Target, hydroxymethylbilane synthase from Pentapetalae (possibly one domain of it): MNYGKLPSFINHEETRLAIACERAFLEKLNGSCRTPIAGYACKDKDGNCMFKGLVASPDGTRVLETSRKGSYDFEDMVSMGRDAGEKLLSRAGPGFFDS
Starting binder, a nanobody: QVQLQESGGGLVQPGGSLRLSCAASGSDDIILLMGWYRQVPGKERELVATITLYGLPNFADSARGRFTISRGNAKNTVYLQMNNLKPEDTAVYYCWSLSLLKTSRGTWGQGTQVTVSS

Here is the predicted structure of the unmutated complex.
Amino acid sequence: MNYGKLPSFINHEETRLAIACERAFLEKLNGSCRTPIAGYACKDKDGNCMFKGLVASPDGTRVLETSRKGSYDFEDMVSMGRDAGEKLLSRAGPGFFDS
Amino acid sequence: QVQLQESGGGLVQPGGSLRLSCAASGSDDIILLMGWYRQVPGKERELVATITLYGLPNFADSARGRFTISRGNAKNTVYLQMNNLKPEDTAVYYCWSLSLLKTSRGTWGQGTQVTVSS
């Protein structure tokens, strides 16, 4: 995947799965904060899913991130998104969302 | 290094509208998240709205229903449409972004003043 190039939406199914992964990540974090949250899922050259999830502190100055790799299919990608969200929640600790 | 440039701020009467724009340059990196913070003097910056690469918006309660956010086709720009502006919306508005490859902290614009006054 070319990191310097925007994702193509020509492949509708590929995009639908990427969004499902991102939504799973966001839903895991949604109840915990009103802070910037983003996920990015893409297909690598071997056909696997690479996912990066990010959450920023409320003032936008600190960022936590985590990455996952797995199969490019619905079940694995939703699980990956949820797992990434849970990981960032545990790493954030009590003070991260108060700043 | 991503550089962010805001425009569109100004003076408006209560009930008026403004559209803020922010353009990103200086990097080939994918910008995963773009958005807006605002700051009133003597107070901390507060989130107004963000939008993901796939167009999923998020709004602070103060902005929800009155503001909309969008990204340009090339995904290097973000727009904040502010409607029904109130005096309490007066602040410096800062563009903010997170890039795929440099995620340890966000990138900030220099800010644009929005003043809502009679």
């Amino acid at each position: 995947m070319n990191y310097g190039k925007l994702p193509s939406f020509i492949n509708h199914e590929e995009t639908r799965l990427a969004i499902a992964c991102e939504r799973a990540f966001l839903e895991k974090l949604n109840g915990s904060c009103r802070t910037p949250i983003a996920g990015y899922a893409c297909k690598d050259k071997d056909g696997n899913c690479m996912f990066k999830g990010l959450v920023a502190s409320p003032d936008g100055t600190r960022v936590l991130e985590t990455s996952r790799k797995g199969s490019y299919d619905f079940e694995d990608m939703v699980s990956m998104g949820r797992d990434a969200g849970e990981k960032l929640l545990s790493r954030a600790g009590p003070g991260f969302f108060d700043s | 290094q991503v550089q962010l440039q805001e425009s569109g701020g100004g003076l408006v009467q209560p009930g008026g509208s403004l559209r803020l724009s922010c353009a990103a340059s200086g990097s080939d990196d994918i910008i995963l998240l773009m958005g807006w913070y605002r700051q009133v003097p003597g107070k901390e910056r507060e989130l107004v709205a963000t939008i993901t690469l796939y167009g999923l918006p998020n709004f602070a309660d103060s902005a929800r229903g009155r503001f909309t956010i969008s990204r340009g086709n090339a995904k290097n720009t973000v727009y904040l449409q502010m409607n029904n502006l109130k005096p309490e919306d007066t602040a410096v508005y800062y563009c903010w972004s997170l890039s795929l490859l440099k995620t340890s902290r966000g990138t900030w614009g220099q800010g644009t003043q929005v003043t809502v006054s009679s």

Hydroxymethylbilane synthase assembles the linear tetrapyrrole precursor of heme and chlorophyll. The binder sits against a helix running from T15 to L26, strand residues I37 to C42 and K52 to A56, and the loops around P36 and G60. Much of this surface is nonpolar, but E22, K52 and E65 place charges within it. All structures and binding effects described here are computed, not measured. Residues are numbered sequentially along each chain, not by an antibody scheme.

In the starting complex, binder residues L33 and W96 pack on P36 and its neighbors, with Y37 and L47 from the framework beside them. In CDR2, Y54 and L56 lie along the target helix. In CDR3, L98, L100 and T103 cover the strands near K52 and L54. This design is the first baseline.

The first mutant carries I30V in CDR1 with S104L and G106S in CDR3, and it scores far below the baseline in the prediction. In the baseline, I30 packs on target Y3, while S104 and G106 only graze V63 and G60. The mutant's modelled pose is too uncertain to read, so the contacts cannot explain the drop or divide it among the three mutations.

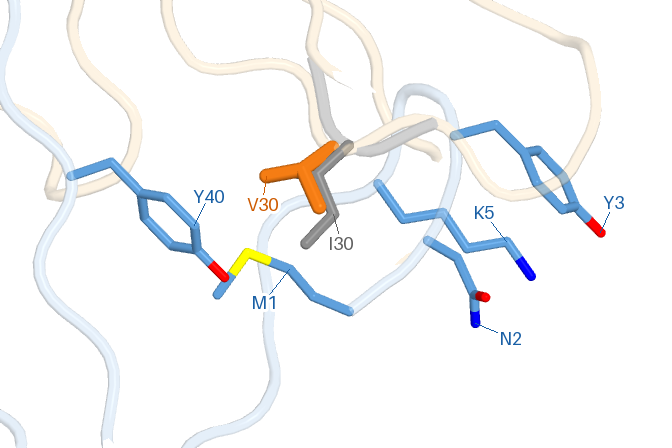
Binder mutation I30V, with the old side chain in gray, the new one in orange and target residues, including Y3 and Y40, in blue. Each close-up shows one of several predicted models, with close polar atoms joined by dashes; a bond that most other predictions lack is treated as absent in the text.

The next mutant combines L33H in CDR1 with Y54F in CDR2, and it comes out far behind in the prediction. L33 packs on target P36, I37 and A38; Y54 packs on A18, I19 and E22, and its side chain hydrogen-bonds to the backbone of A41. Phenylalanine lacks the hydroxyl needed for that bond, and histidine is more polar than leucine, so either change may hurt. Without a reliable pose, the two cannot be separated.

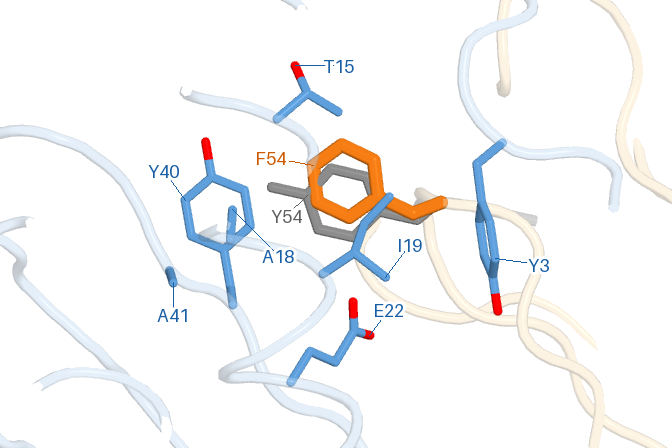
Binder mutation Y54F beside target residues A18, I19, E22 and A41.

L32F, L53R and G106R are then made together, and the mutant is expected to be a far weaker binder. Yet several contacts grow: F32 reaches A38, G39 and L54 as well as Y40, R53 adds a salt bridge with E22 while staying on Y40, and R106 packs on T61 and V63 and hydrogen-bonds to the backbone of T61. The whole pose shifts, however. Y54 loses its bond to A41, W96 its packing on G60, and L100 its backbone bond to K52. The new contacts probably do not repay the loss of these older ones.

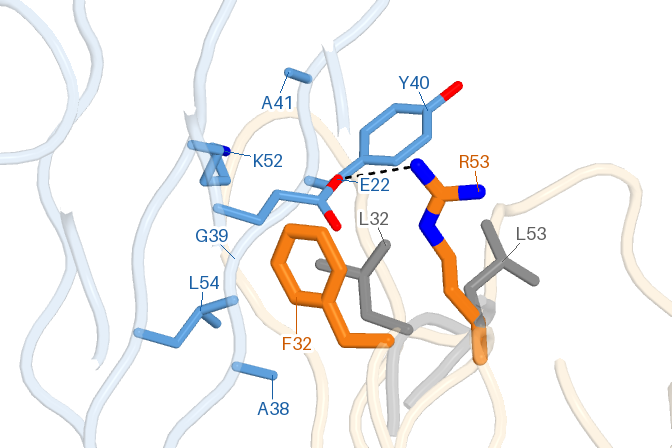
Binder mutations L32F and L53R near target residues E22, Y40 and L54.

The mutant with L33R, Y54L and W96N is predicted to bind far less well than the baseline. Before the change, L33 covers the P36 to A38 stretch, Y54 holds the helix and A41, and W96 packs on P36, A56 and G60 while its side chain hydrogen-bonds to the backbone of G60. The mutant gives no trustworthy pose. A plausible reason for the loss is that asparagine cannot replace the broad aromatic surface of W96, but the other two mutations may matter as much.

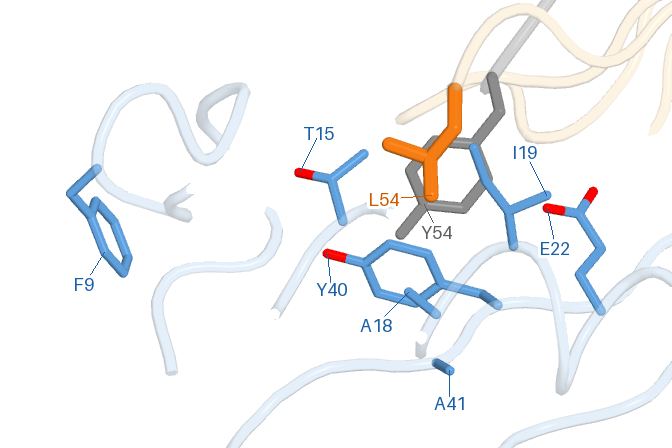
Binder mutation Y54L beside target residues A18, I19, E22 and A41.

With L100F and T103V, both in CDR3, predicted binding is essentially unchanged. F100 keeps its packing on Y40 and K52 and its backbone hydrogen bond to K52, but leaves Y3. V103 still packs on L54 and now touches E65, though it cannot form the hydrogen bond that T103 makes there. L32 also gains contact with L54. Small gains and losses may simply offset each other.

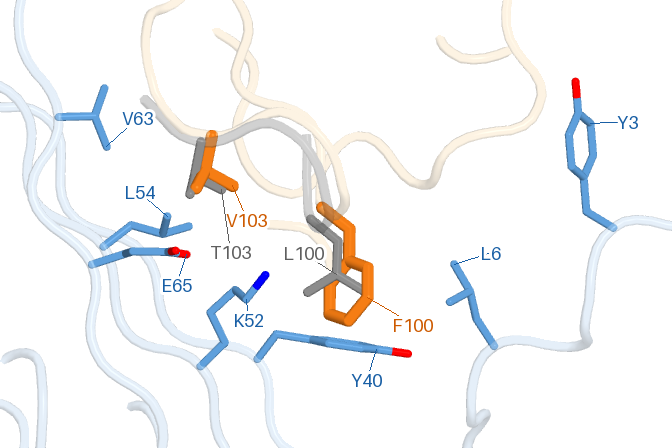
Binder mutations L100F and T103V near target residues Y40, K52, L54 and E65.

D28N, L33Y and T52K form the next mutant, which scores far below the baseline in the prediction. D28 has no steady target contact, L33 packs on P36, I37 and A38, and T52 packs on E22. A lysine at 52 could in principle attract E22, but the pose is too uncertain to show whether it does. The larger, more polar tyrosine may fit poorly in place of L33, although its share of the loss is unknown.

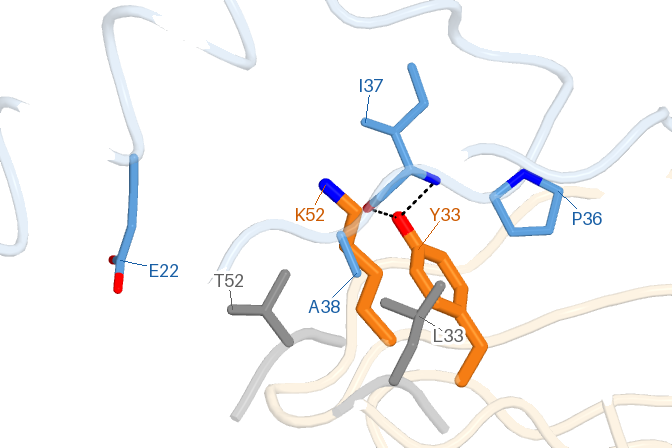
Binder mutations L33Y and T52K near target residues E22, P36, I37 and A38.

I30L, L32F and L100I together are expected to reduce affinity. L30 moves from Y3 to G4, L6 and Y40, and F32 spreads over A38, G39, Y40 and L54. I100 keeps its backbone bond to K52 and its packing on Y40, but no longer packs on Y3 or K52. T50 also leaves P36, and T103 leaves L54. The extra nonpolar contact in CDR1 apparently does not make up for what is lost elsewhere.

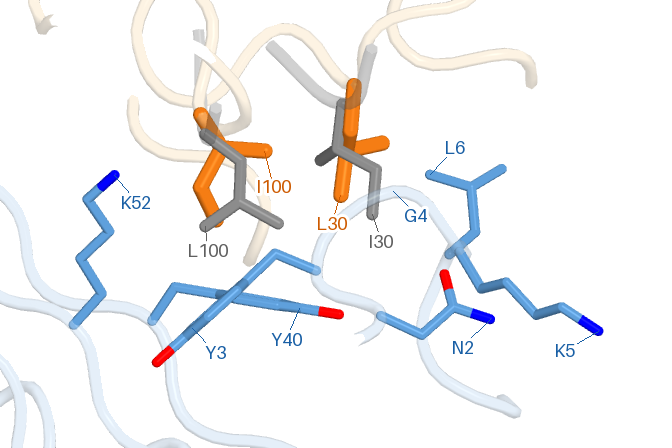
Binder mutations I30L and L100I near target residues Y3, G4, L6, Y40 and K52.

The mutant with T103I and R105K scores level with the baseline in the prediction. I103 gives up the hydrogen bond to E65 but packs on K52, L54 and E65. K105 keeps the positive charge of R105 and, like it, only grazes the target, while L100 loses its backbone bond to K52. Added nonpolar packing may balance the lost polar contacts.

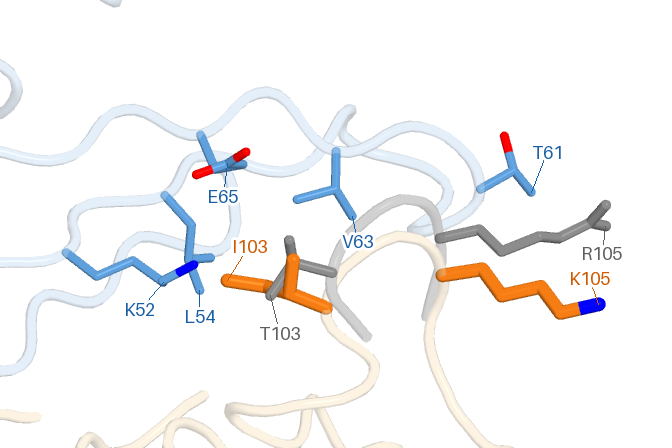
Binder mutations T103I and R105K near target residues K52, L54, V63 and E65.

T50M, T103S and R105V come next, and this mutant comes out ahead in the prediction, so it becomes the baseline. M50 packs on P36 as T50 did, and V105 does no more than graze V63. S103 gives up the packing on L54 but hydrogen-bonds to both K52 and E65, where T103 bonds only to E65. A small polar side chain plausibly suits this charged pair, though no variant isolates it from the other two mutations.

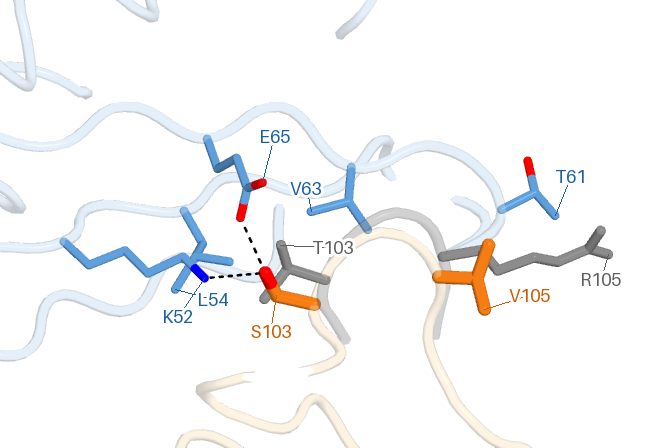
Binder mutations T103S and R105V near target residues K52, L54, V63 and E65.

On this new baseline, Y54M is paired with S103H, and predicted binding is reduced. M54 keeps the packing on I19 and E22. H103 packs on L54 and E65 and hydrogen-bonds to E65, but the bond to K52 is gone. That loss may contribute, as may the exchange of an aromatic side chain for a flexible one at 54; the contacts do not settle which matters more.

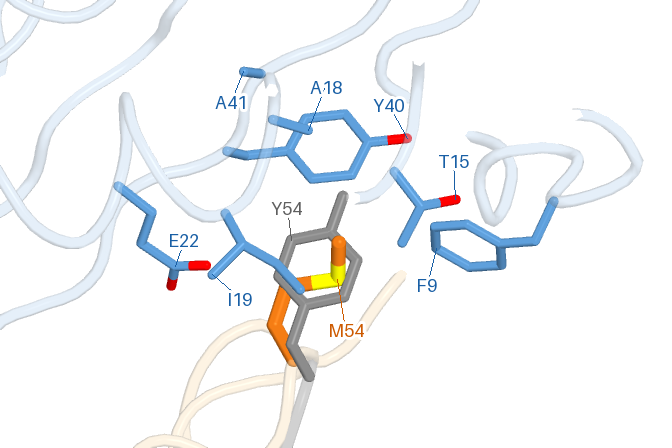
Binder mutation Y54M beside target residues I19, E22 and A41.

L33Y returns, this time with L101F in CDR3, and the mutant is expected to be a much weaker binder. L33 packs on P36, I37 and A38, whereas L101 only brushes K52. No dependable pose emerges, so the contacts give no direct explanation, but tyrosine at 33 has now appeared in two heavy losses with different companions.

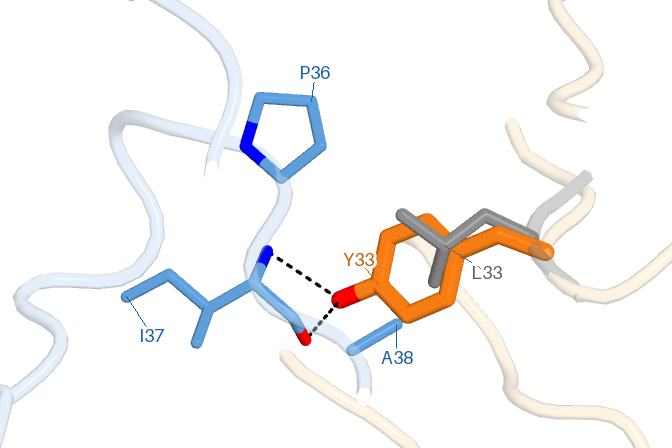
Binder mutation L33Y beside target residues P36, I37 and A38.

M50T, which restores the starting residue, is combined with Y54R, and the mutant scores above the baseline in the prediction and replaces it. T50 stays on P36. R54 packs on E22, forms a salt bridge with it, and hydrogen-bonds through its side chain to the backbone of A41. L32 gains L54 and L47 regains P36, while L33 gives up I37. The attraction between arginine and the negative E22 is a likely source of the gain, though M50T may share in it.

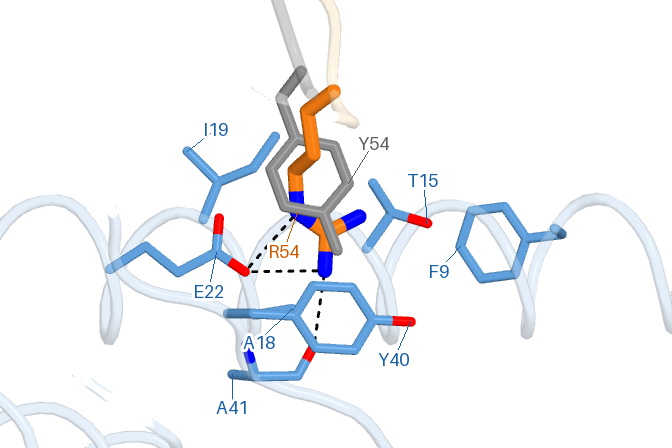
Binder mutation Y54R beside target residues A18, I19, E22 and A41.

Two prolines follow, L53P in CDR2 and L101P in CDR3, and the mutant falls far behind in the prediction. L53 loses its packing on Y40, and P101 makes no steady contact. The pose shifts, and the hydrogen bonds from the L100 backbone to K52 and from S103 to K52 and E65 all disappear. Proline restricts the backbone, which may disturb both loops, but the pair cannot be divided.

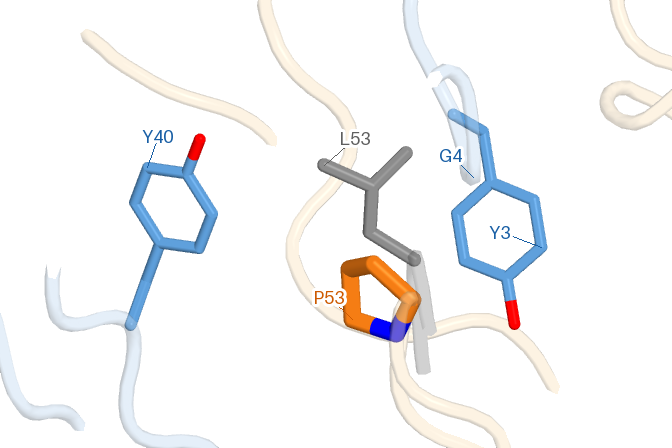
Binder mutation L53P near target residues Y3, G4 and Y40.

V105R, which brings back the starting arginine, is joined by G106I, and together they are expected to enhance affinity; this mutant is the new baseline. R105 forms a salt bridge with E65, although it also lies close to the like-charged K52. I106 packs on T61 and V63, where G106 only touches V63 lightly. R54 adds A18, L33 regains I37 and Y37 gains P36, at the cost of L32 on L54, L98 on V63 and the L100 backbone bond to K52. Opposite charge at E65 and nonpolar bulk at V63 both fit the result, which belongs to the pair.

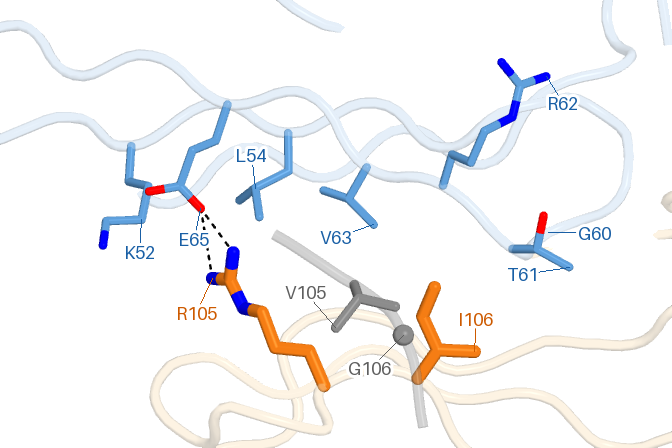
Binder mutations V105R and G106I near target residues K52, T61, V63 and E65.

The mutant with D28Y, R54Y and F59D scores below the baseline in the prediction. Y54 packs on T15, A18, I19 and E22, but the salt bridge with E22 and the hydrogen bond to A41 are gone. Y28 makes no steady contact, and D59 loses the light touch F59 had on C33. L56 also leaves I19 and E22 for L26. Losing the charge at 54 probably weakens the hold on E22, though the other mutations may add to the drop.

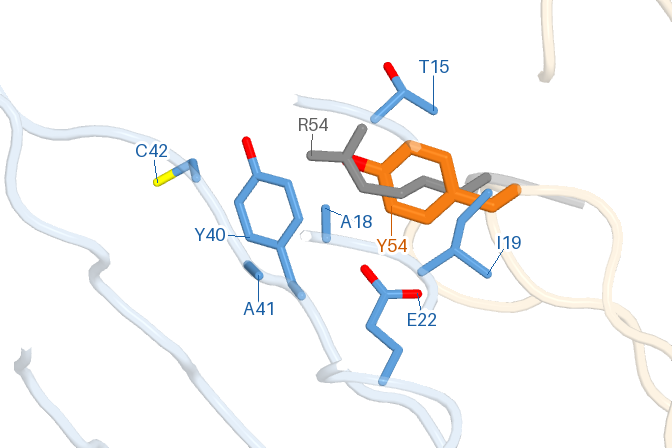
Binder mutation R54Y beside target residues T15, A18, I19, E22 and A41.

R105S and I106G are made together, and predicted binding is reduced. S105 only grazes T61 and V63 and has no charge to pair with E65; G106 lacks the side chain that packs on T61 and V63. L98 regains V63 and L100 regains Y40, but Y37 leaves G60 and R54 leaves A18. The drop is consistent with a useful role for arginine and isoleucine as a pair, without showing how much each provides.

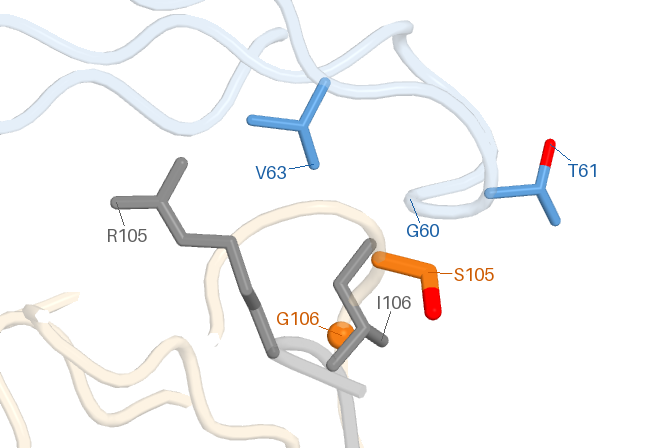
Binder mutations R105S and I106G near target residues G60, T61 and V63, with the old binder laid onto the new pose.

The best design overall is therefore the mutant that gained V105R and G106I. Relative to the starting binder it carries Y54R, T103S and G106I, and it is predicted to be far stronger.

Final binder: QVQLQESGGGLVQPGGSLRLSCAASGSDDIILLMGWYRQVPGKERELVATITLRGLPNFADSARGRFTISRGNAKNTVYLQMNNLKPEDTAVYYCWSLSLLKSSRITWGQGTQVTVSS

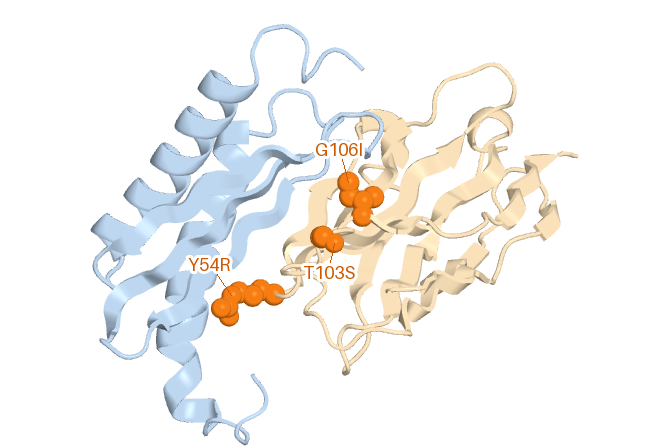
The whole final complex, with the target in pale blue, the binder in pale orange and the side chains that differ from the start as orange spheres.

The predictions favor a binder that covers the nonpolar surface and answers its charges. At the P36 to A38 stretch, leucine at 33 is the safest choice: histidine, arginine and tyrosine all appear in mutants that fall far behind, though never alone. W96 spans P36, A56 and G60, and its one replacement, asparagine, also sits in a heavily weakened combination, so a large aromatic is worth keeping there. Y37 and L47 support the same region from the framework.

At the helix, position 54 favors arginine, which can pair with E22 and reach the backbone of A41. Tyrosine scores lower when it returns, and phenylalanine, leucine and methionine occur only in weakened mutants, always with companions. Position 53 favors leucine on Y40; arginine there gains a salt bridge with E22 yet belongs to a much weaker mutant, so an added charge contact is no guarantee.

Near K52 and E65, position 103 tolerates several side chains. Serine is part of an improved combination, valine and isoleucine leave predictions unchanged, and histidine accompanies a loss. Arginine at 105 with isoleucine at 106 is favored as a pair, one facing E65 and the other T61 and V63; valine at 105 also occurs in an improved mutant, so arginine is not strictly required. At 106, serine and arginine appear only in strongly weakened combinations. Position 50 teaches little, since threonine and methionine each arrive in an improved mutant.

What to avoid, on this evidence, is polar or bulkier replacement of L33, loss of the charge at 54 once it is in place, and proline in the contacting loops.